The surface this nanobody covers is a stretch of beta strands and the loops around them, on a DUF2846 domain-containing protein from Thioclava sp. SK-1. Hydrophobic side chains line part of it, with charged ones close by. All the structures and effects described here are computed predictions, assessed at the interface, and none is a measurement.

The target, possibly one domain of the full protein: MIWLWWALAAVAQDRPEGLLWVHSDLPRVFPLQVQTDAGRDYYLELRSTEDERRVLGAYVRGGAFFRVLTPPGAYRIAIVSGRDWDAQAHVFKEPGQAIILDEVFRFRAGFARKNGWLLDLRDTGQGADLHQIGLCQRLSFEQVTPEPEDPFAARFQTDVIERFCG

The starting nanobody: DVQLQASGGGSVQAGGSLRLSCVASQNIENIPELGWYRQVPGSQRERVALIYYGFPFYAGSVEGRFTISRDNAKNSIYLQMNNLKPEDSAVYYCRAVTLDDYWGQGTQVTVSS

The predicted pose of the binder on its target:
């Protein structure tokens, strides 16, 4: 009886996954995706460029798919890799590398898309690769007759769907 | 709670140097993030330098001129500012980030031409 309680508590504290906390009342609708190698985990924070307020904290399991939705805004991103997570203090007891990205990451609506970012932290010896991404309302087309005049001009039957886009 | 007291500001001529100090009320050895920020009236507060999990990071505008350091025995962090320019004039604030945010009261730096 007592064993089951302790086992569940231990598993729940080892390595969280995804969003840990948010300090914003604005809706979280903009994608942030992070690609990492296995071996270590990562803790990530978004910080407002307006006043350096900490807005969002998230845990990335290294090597696993990671995506969270963020509130709109302009942020800088702080990341630390490590092992042995302290879930109460939100720190690694065995920190590895720290990464402070100087870029301003803008999460905002665009025409038919919600703009966000992909951070590629794999192969850290060459630095992080940064790519804009989005949740796009895409018009799905199937070409029926006309030849394309432009690679982007093809048209068929239209549906509106929301998908991640590069 | 961590209480921070910043000092060492003042007036200097361009090209001069200053050293800012920030004394914490608690042991800083296990604080994962310590830093210096600055603000000019009417503008946003900007990051100048951090120690983040033991690694130093600098804003591009100050890299090569400013050095952040810490002295755990004195519960202090420092900002050595060399080759100061008029655009470095601001109120400088120290910060400690644990689970919570703590800010010092600020110290004025004025650099004249």
């Amino acid at each position: 009886m007592i064993w089951l309680w302790w086992a569940l508590a231990a598993v729940a504290q080892d390595r969280p996954e995804g969003l840990l906390w948010v300090h914003s009342d604005l809706p979280r609708v903009f994608p942030l995706q992070v690609q990492t190698d296995a071996g270590r985990d990562y803790y990530l924070e978004l910080r407002s460029t307006e006043d350096e307020r900490r807005v969002l904290g998230a845990y990335v399991r290294g090597g696993a798919f990671f995506r969270v939705l963020t509130p709109p805004g302009a942020y800088r991103i702080a990341i630390v890799s490590g092992r042995d997570w302290d879930a109460q203090a939100h720190v690694f007891k065995e920190p590895g590398q720290a990464i402070i990205l100087d870029e301003v990451f803008r999460f905002r609506a665009g025409f038919a898309r919600k703009n966000g970012w992909l951070l590629d932290l794999r192969d850290t010896g060459q630095g992080a690769d940064l790519h804009q991404i989005g949740l796009c309302q895409r018009l799905s087309f199937e070409q029926v007759t006309p030849e394309p005049e432009d690679p982007f001009a093809a048209r068929f039957q239209t549906d509106v769907i929301e998908r991640f886009c590069g | 709670d961590v209480q921070l007291q910043a000092s060492g500001g003042g007036s200097v001529q361009a090209g001069g140097s200053l050293r800012l100090s920030c004394v914490a009320s608690q042991n800083i050895e296990n604080i994962p993030e310590l830093g210096w920020y600055r603000q000019v009236p009417g503008s946003q507060r900007e990051r100048v330098a951090l120690i983040y999990y033991g690694f130093p990071f600098y804003a591009g505008s100050v890299e090569g001129r400013f050095t952040i350091s810490r002295d755990n025995a004195k519960n202090s962090i420092y900002l050595q500012m060399n080759n100061l320019k008029p655009e470095d004039s601001a109120v400088y604030y120290c910060r400690a980030v644990t689970l919570d945010d703590y800010w010092g009261q600020g110290t004025q730096v004025t650099v004249s031409s």

Numbering runs sequentially along each chain, with no antibody scheme. Each round mutates the running best, initially the starting nanobody, and is compared with it.

True or false: Y52F with D100Y would cost the binder some predicted binding? Tyr52, in CDR2, lies across the target's Ala78, Ile79, Val80, Ala98 and Ile100, while Asp100, in CDR3, only grazes target Arg54. False; predicted binding is about the same, and the starting design stays. Phe52 covers the same patch plus target Ile99, suggesting that the ring matters more than its hydroxyl. Tyr100 stays peripheral, and the binder's Asp101 gains a salt bridge to Arg54.

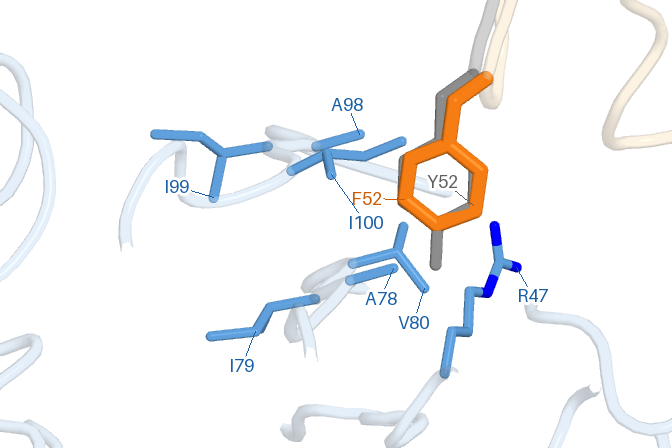
Y52F beside target Ala78, Ile79, Val80, Ala98 and Ile100, with the old side chain in gray, the new one in orange and target residues in blue. These views use one predicted model apiece and draw its polar contacts as dashes; the text goes by what most predictions agree on, which may be fewer bonds.

Do D100N and D101N leave the predicted affinity intact? Both CDR3 aspartates sit at the fringe of target Arg54. No, it drops sharply, and the pair is discarded. The variant has no reliable pose to inspect. Removing both negative charges near an arginine may weaken an attraction that needs little direct contact.

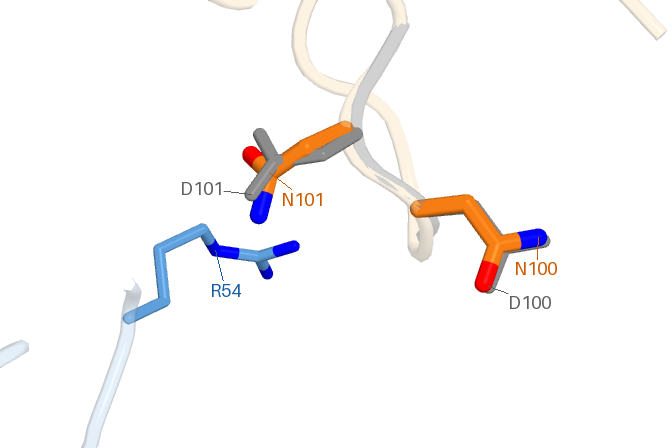
D100N and D101N near target Arg54, with the variant laid onto the earlier design's pose.

Suppose the budget covers only variants predicted to bind better: does Y52W with Y53R qualify? Tyr52 sits on the hydrophobic strand patch, and its CDR2 neighbor Tyr53 touches target Val80, Val91 and Pro95. It doesn't; predicted binding goes down. Trp52 reaches target Tyr43 and Glu45 but leaves Ile100, while Arg53 forms a salt bridge with Glu45 and a hydrogen bond to the target's His90 backbone. These gains apparently fail to offset the lost hydrophobic packing and a broken salt bridge between binder Arg47 and target Asp102.

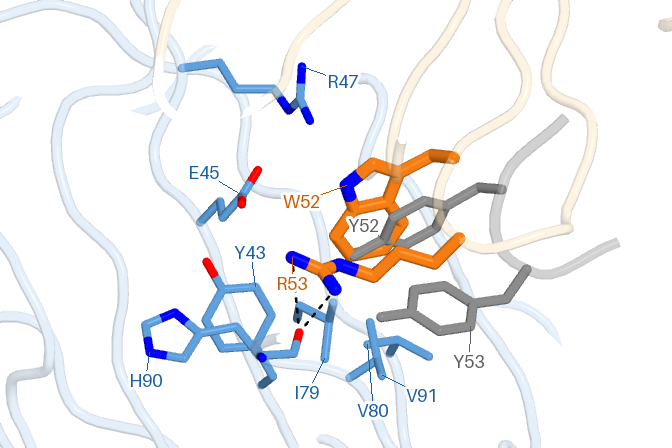
Y52W and Y53R among target Tyr43, Glu45, Val80, His90 and Val91.

In the model, do F55N and V97I tighten or loosen the complex? Phe55, in CDR2, rests on target Ala98, and Val97, in CDR3, leans on target Arg54. They tighten it, and this variant becomes the running best. Asn55 hydrogen-bonds to the Ala98 backbone, Ile97 keeps the Arg54 contact, and binder Arg95 no longer crowds the like-charged target Arg47. Any of these could help, and the credit cannot be divided.

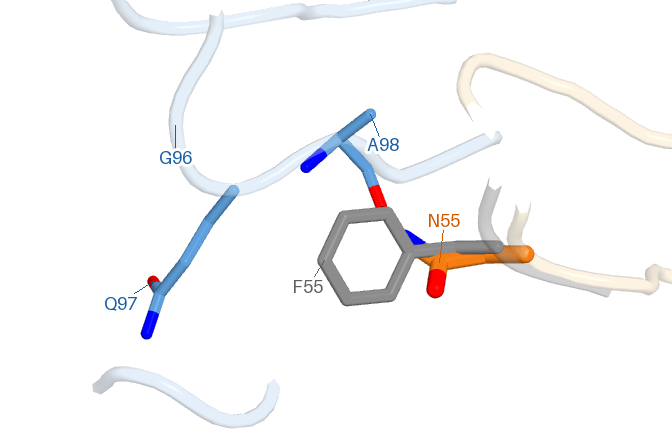
F55N next to target Gly96, Gln97 and Ala98.

What do Y52E and I97M do to the predicted strength of the complex? Tyr52 now spans target Ala78 to Val80 and Ala98 to Ile100, and Ile97 lies against target Arg54. They weaken it greatly and are dropped. No dependable pose emerges. Placing a carboxylate on a hydrophobic patch is a likely cause, though Met97 may contribute.

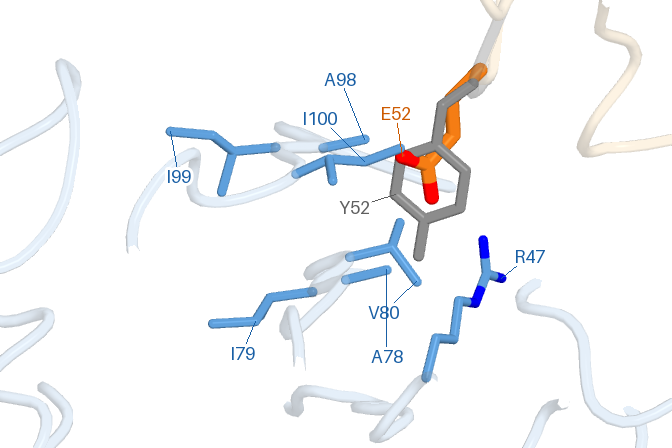
Y52E by target Ala78 to Val80 and Ala98 to Ile100, with the variant laid onto the earlier design's pose.

Judge the Y52V and F57W variant: does predicted binding drop? Tyr52 covers the strand patch, and Phe57, also in CDR2, rests on target Ile99 and Ile100. Yes, it drops steeply, so the running best stands. Val52 reaches only target Val80 and Ala98, and Trp57 settles on Ala98 and Ile100. The pose shifts, pulling the binder's framework off target Glu50 and Glu52. Valine is hydrophobic but probably too small to replace a ring here.

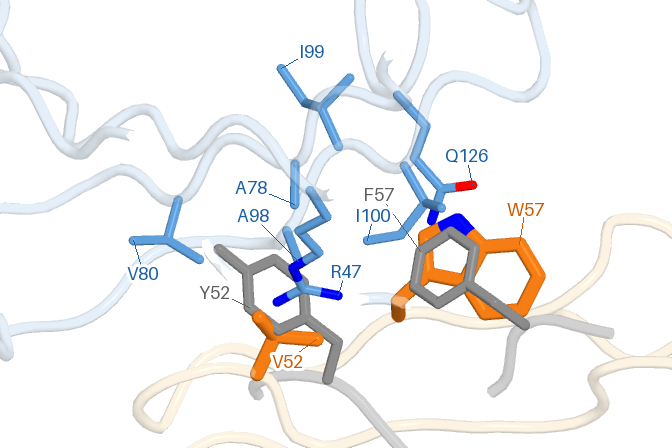
Y52V and F57W near target Val80, Ala98, Ile99 and Ile100.

True or false: E33Q with Y52F would give up some predicted binding? Glu33, in CDR1, makes a salt bridge with target Arg47, and Tyr52 occupies its usual patch. True, the model loses binding, and neither mutation is kept. Phe52 preserves the tyrosine's contacts, but Gln33 offers Arg47 only a hydrogen bond. Since Y52F was tolerated earlier, the missing charge is the likelier explanation.

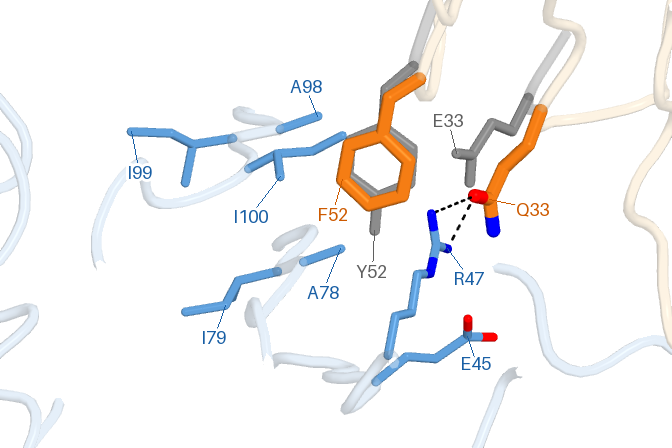
E33Q and Y52F with target Glu45, Arg47, Ala78 and Ile100.

Does the predicted affinity survive P32F and F57M intact? Pro32, in CDR1, touches target Val91, and Phe57 contacts target Ile99 and Ile100. Yes, it is essentially unchanged, and so is the running best. Each replacement keeps the same partners, and binder Tyr52 adds a hydrogen bond to the target's Ile79 backbone. Both sites seem to accept more than one hydrophobic shape.

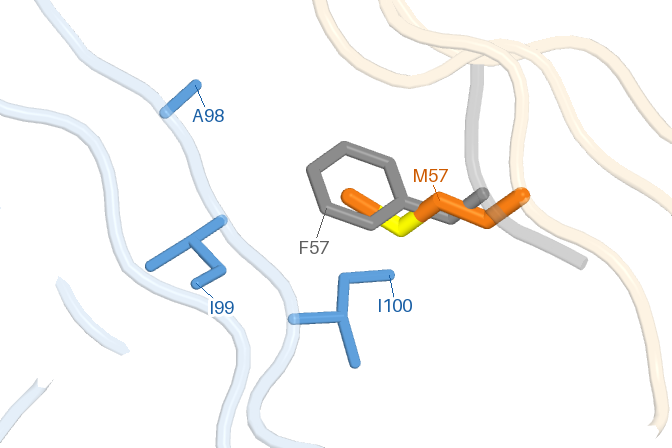
F57M beside target Ala98, Ile99 and Ile100.

If only predicted improvements earn a place in the budget, does Y52T with D100E get one? Tyr52 bridges the hydrophobic strands, while Asp100 just brushes target Arg54. It doesn't; predicted binding falls a long way. The model cannot place this variant with confidence. Glu100 conserves the charge, so suspicion falls mainly on trading a broad ring for a small, polar threonine.

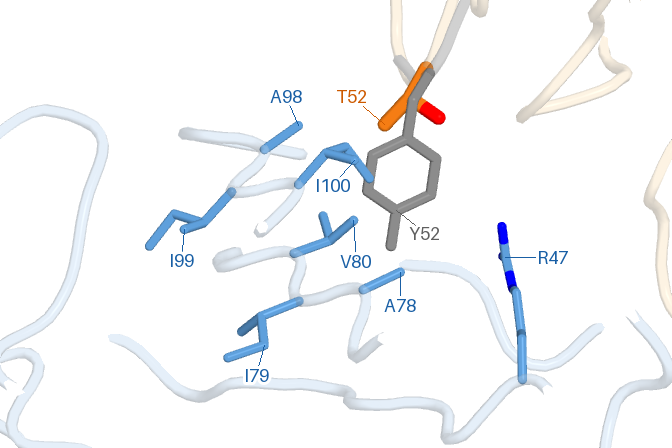
Y52T with target Ala78 to Val80 and Ala98 to Ile100.

Do Y52F and N55L tighten or loosen the modelled complex? Tyr52 lies on the strand patch, and Asn55 hydrogen-bonds to the backbone of target Ala98. Neither; it is about as tight as before, and the running best stays. Phe52 keeps the patch except for target Val80, and Leu55 packs against Ala98. Packing can apparently stand in for the hydrogen bond at position 55.

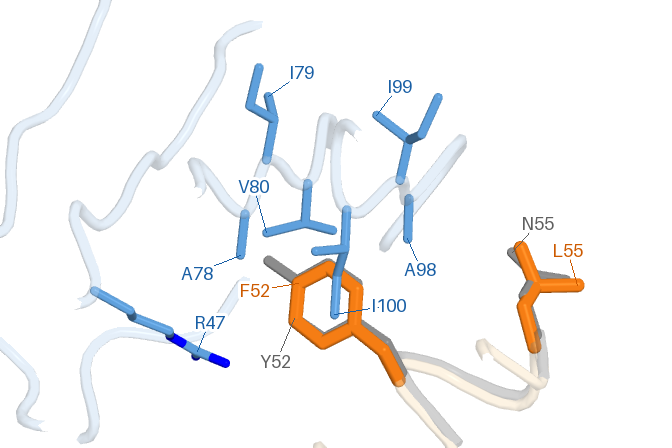
Y52F and N55L near target Ala78, Ile79, Ala98, Ile99 and Ile100.

What happens to the computed strength of the complex with Y52W and I97A? The outgoing Tyr52 covers the hydrophobic strands, and Ile97 presses on target Arg54. Nothing notable, so neither is adopted. Trp52 holds much of the patch, reaches target Tyr43 and hydrogen-bonds to the Ile79 backbone. Ala97 scarcely reaches Arg54, but binder Asp101 forms a salt bridge with it, so gains and losses may cancel.

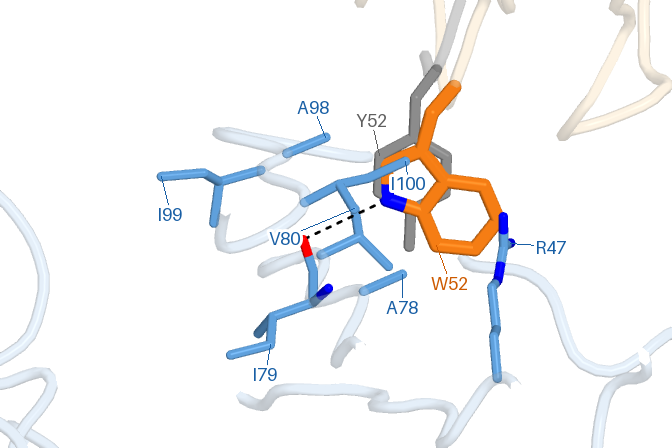
Y52W among target Ala78, Ile79, Val80, Ala98 and Ile100.

Judge E33D with D100N: does predicted binding fall? Glu33 pairs with target Arg47, and Asp100 skims target Arg54. No, it climbs, giving a new running best. The shorter Asp33 keeps the salt bridge and Asn100 remains marginal, so the contacts do not explain the gain. Asn100 is evidently acceptable here, which hints that the earlier double asparagine suffered from losing Asp101, or both charges together.

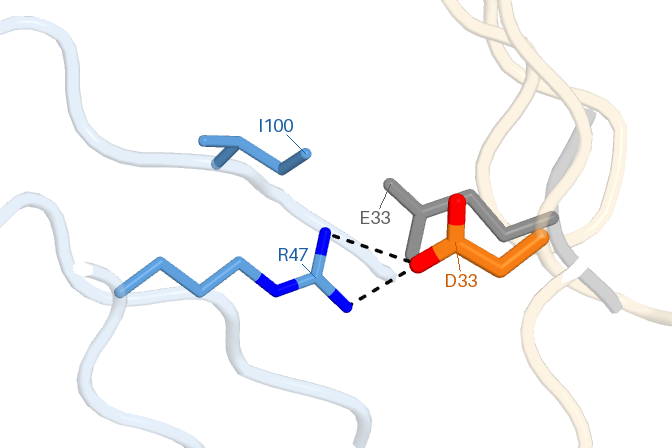
E33D with target Arg47 and Ile100.

True or false: L50F with I97Q would cost predicted binding? Leu50, in CDR2, touches target Ile100, and Ile97 sits on target Arg54. True, a great deal is lost, and the pair is set aside. Phe50 still meets Ile100, and Gln97 keeps Arg54 while hydrogen-bonding to the target's Glu52 backbone. However, binder Tyr52 loses target Ile79 and Ile99, and the two chains' Arg47 residues come close. The bulkier Phe50 may disturb the fit, though neither mutation was tested alone.

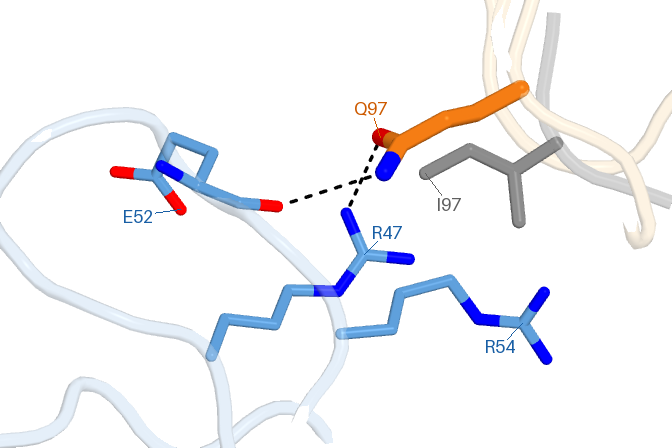
I97Q near target Arg47, Glu52 and Arg54.

Do P56T and L99S leave the modelled affinity as it was? Pro56, in CDR2, has no stable contact with the target, and Leu99, in CDR3, rests on target His90. No, it increases, and this variant takes over as the running best. Ser99 nestles against target Ala89 and His90, hydrogen-bonds to the Gln88 backbone and pairs its own backbone with that of Ala89. A small polar residue probably lets the loops draw together. Thr56 still makes no lasting contact, but could help indirectly.

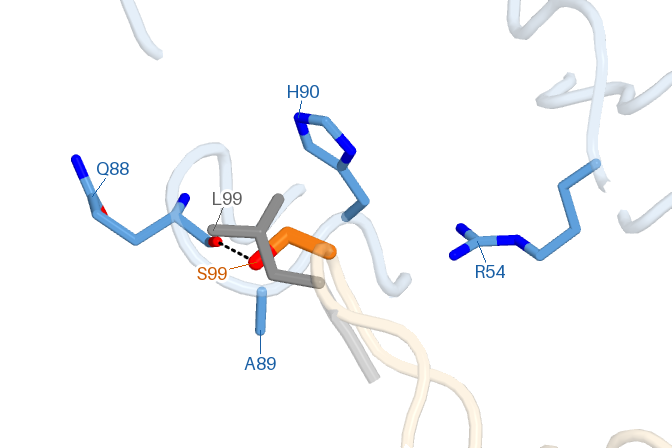
L99S beside target Arg54, Gln88, Ala89 and His90.

With funds only for predicted gains, does Y52W with S99N qualify? Tyr52 covers the strand patch, and Ser99 grips the target's Gln88 to His90 loop. It doesn't; predicted binding goes down sharply. Trp52 sits much as it did alongside I97A. Asn99 keeps the Gln88 hydrogen bond but loses His90 and the backbone pairing with Ala89, while binder Arg95 and Thr98 let go of target Arg54. Because tryptophan was tolerated in that earlier round, the larger residue at 99 is the stronger suspect.

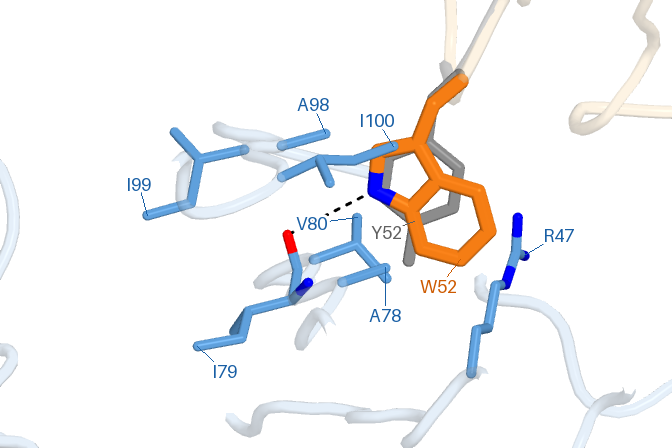
Y52W against target Ala78, Ile79, Val80, Ala98 and Ile100.

The best design overall carries E33D, F55N, P56T, V97I, L99S and D100N. It has a confidently modelled interface and is predicted to bind far better than the start.

Its sequence: DVQLQASGGGSVQAGGSLRLSCVASQNIENIPDLGWYRQVPGSQRERVALIYYGNTFYAGSVEGRFTISRDNAKNSIYLQMNNLKPEDSAVYYCRAITSNDYWGQGTQVTVSS

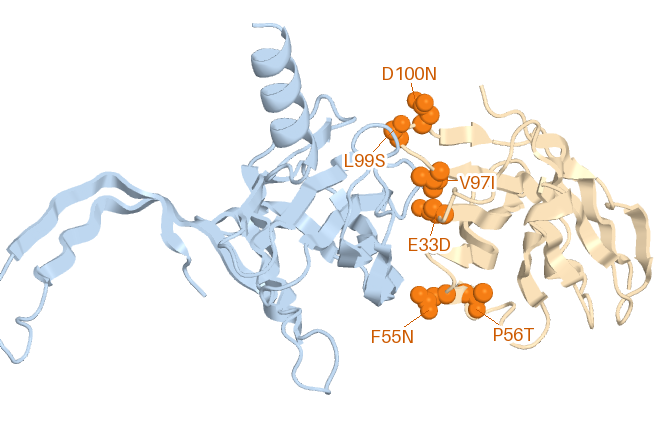
The whole final complex, with the target in pale blue, the binder in pale orange and side chains that differ from the start as orange spheres.

Against this target, the predictions favor an aromatic ring at binder position 52, covering the target's Ala78 to Val80 and Ala98 to Ile100. Tyrosine serves well, phenylalanine appears comparable and tryptophan is less dependable. Around it, the best design keeps Leu50, Tyr53 and Phe57 on hydrophobic neighbors, while position 55 can meet target Ala98 through asparagine or leucine.

The predictions also favor an acid at binder position 33 facing target Arg47, isoleucine at 97 against target Arg54, and serine at 99 to engage the backbone of the target's Gln88 to His90 loop. Binder Arg47 pairs with target Asp102, and some negative charge at binder positions 100 and 101 looks worth keeping. The changes to avoid, with the caveat that all were tested in pairs, are small or charged residues at 52, arginine at 53, a neutral residue at 33, phenylalanine at 50 and asparagine at 99.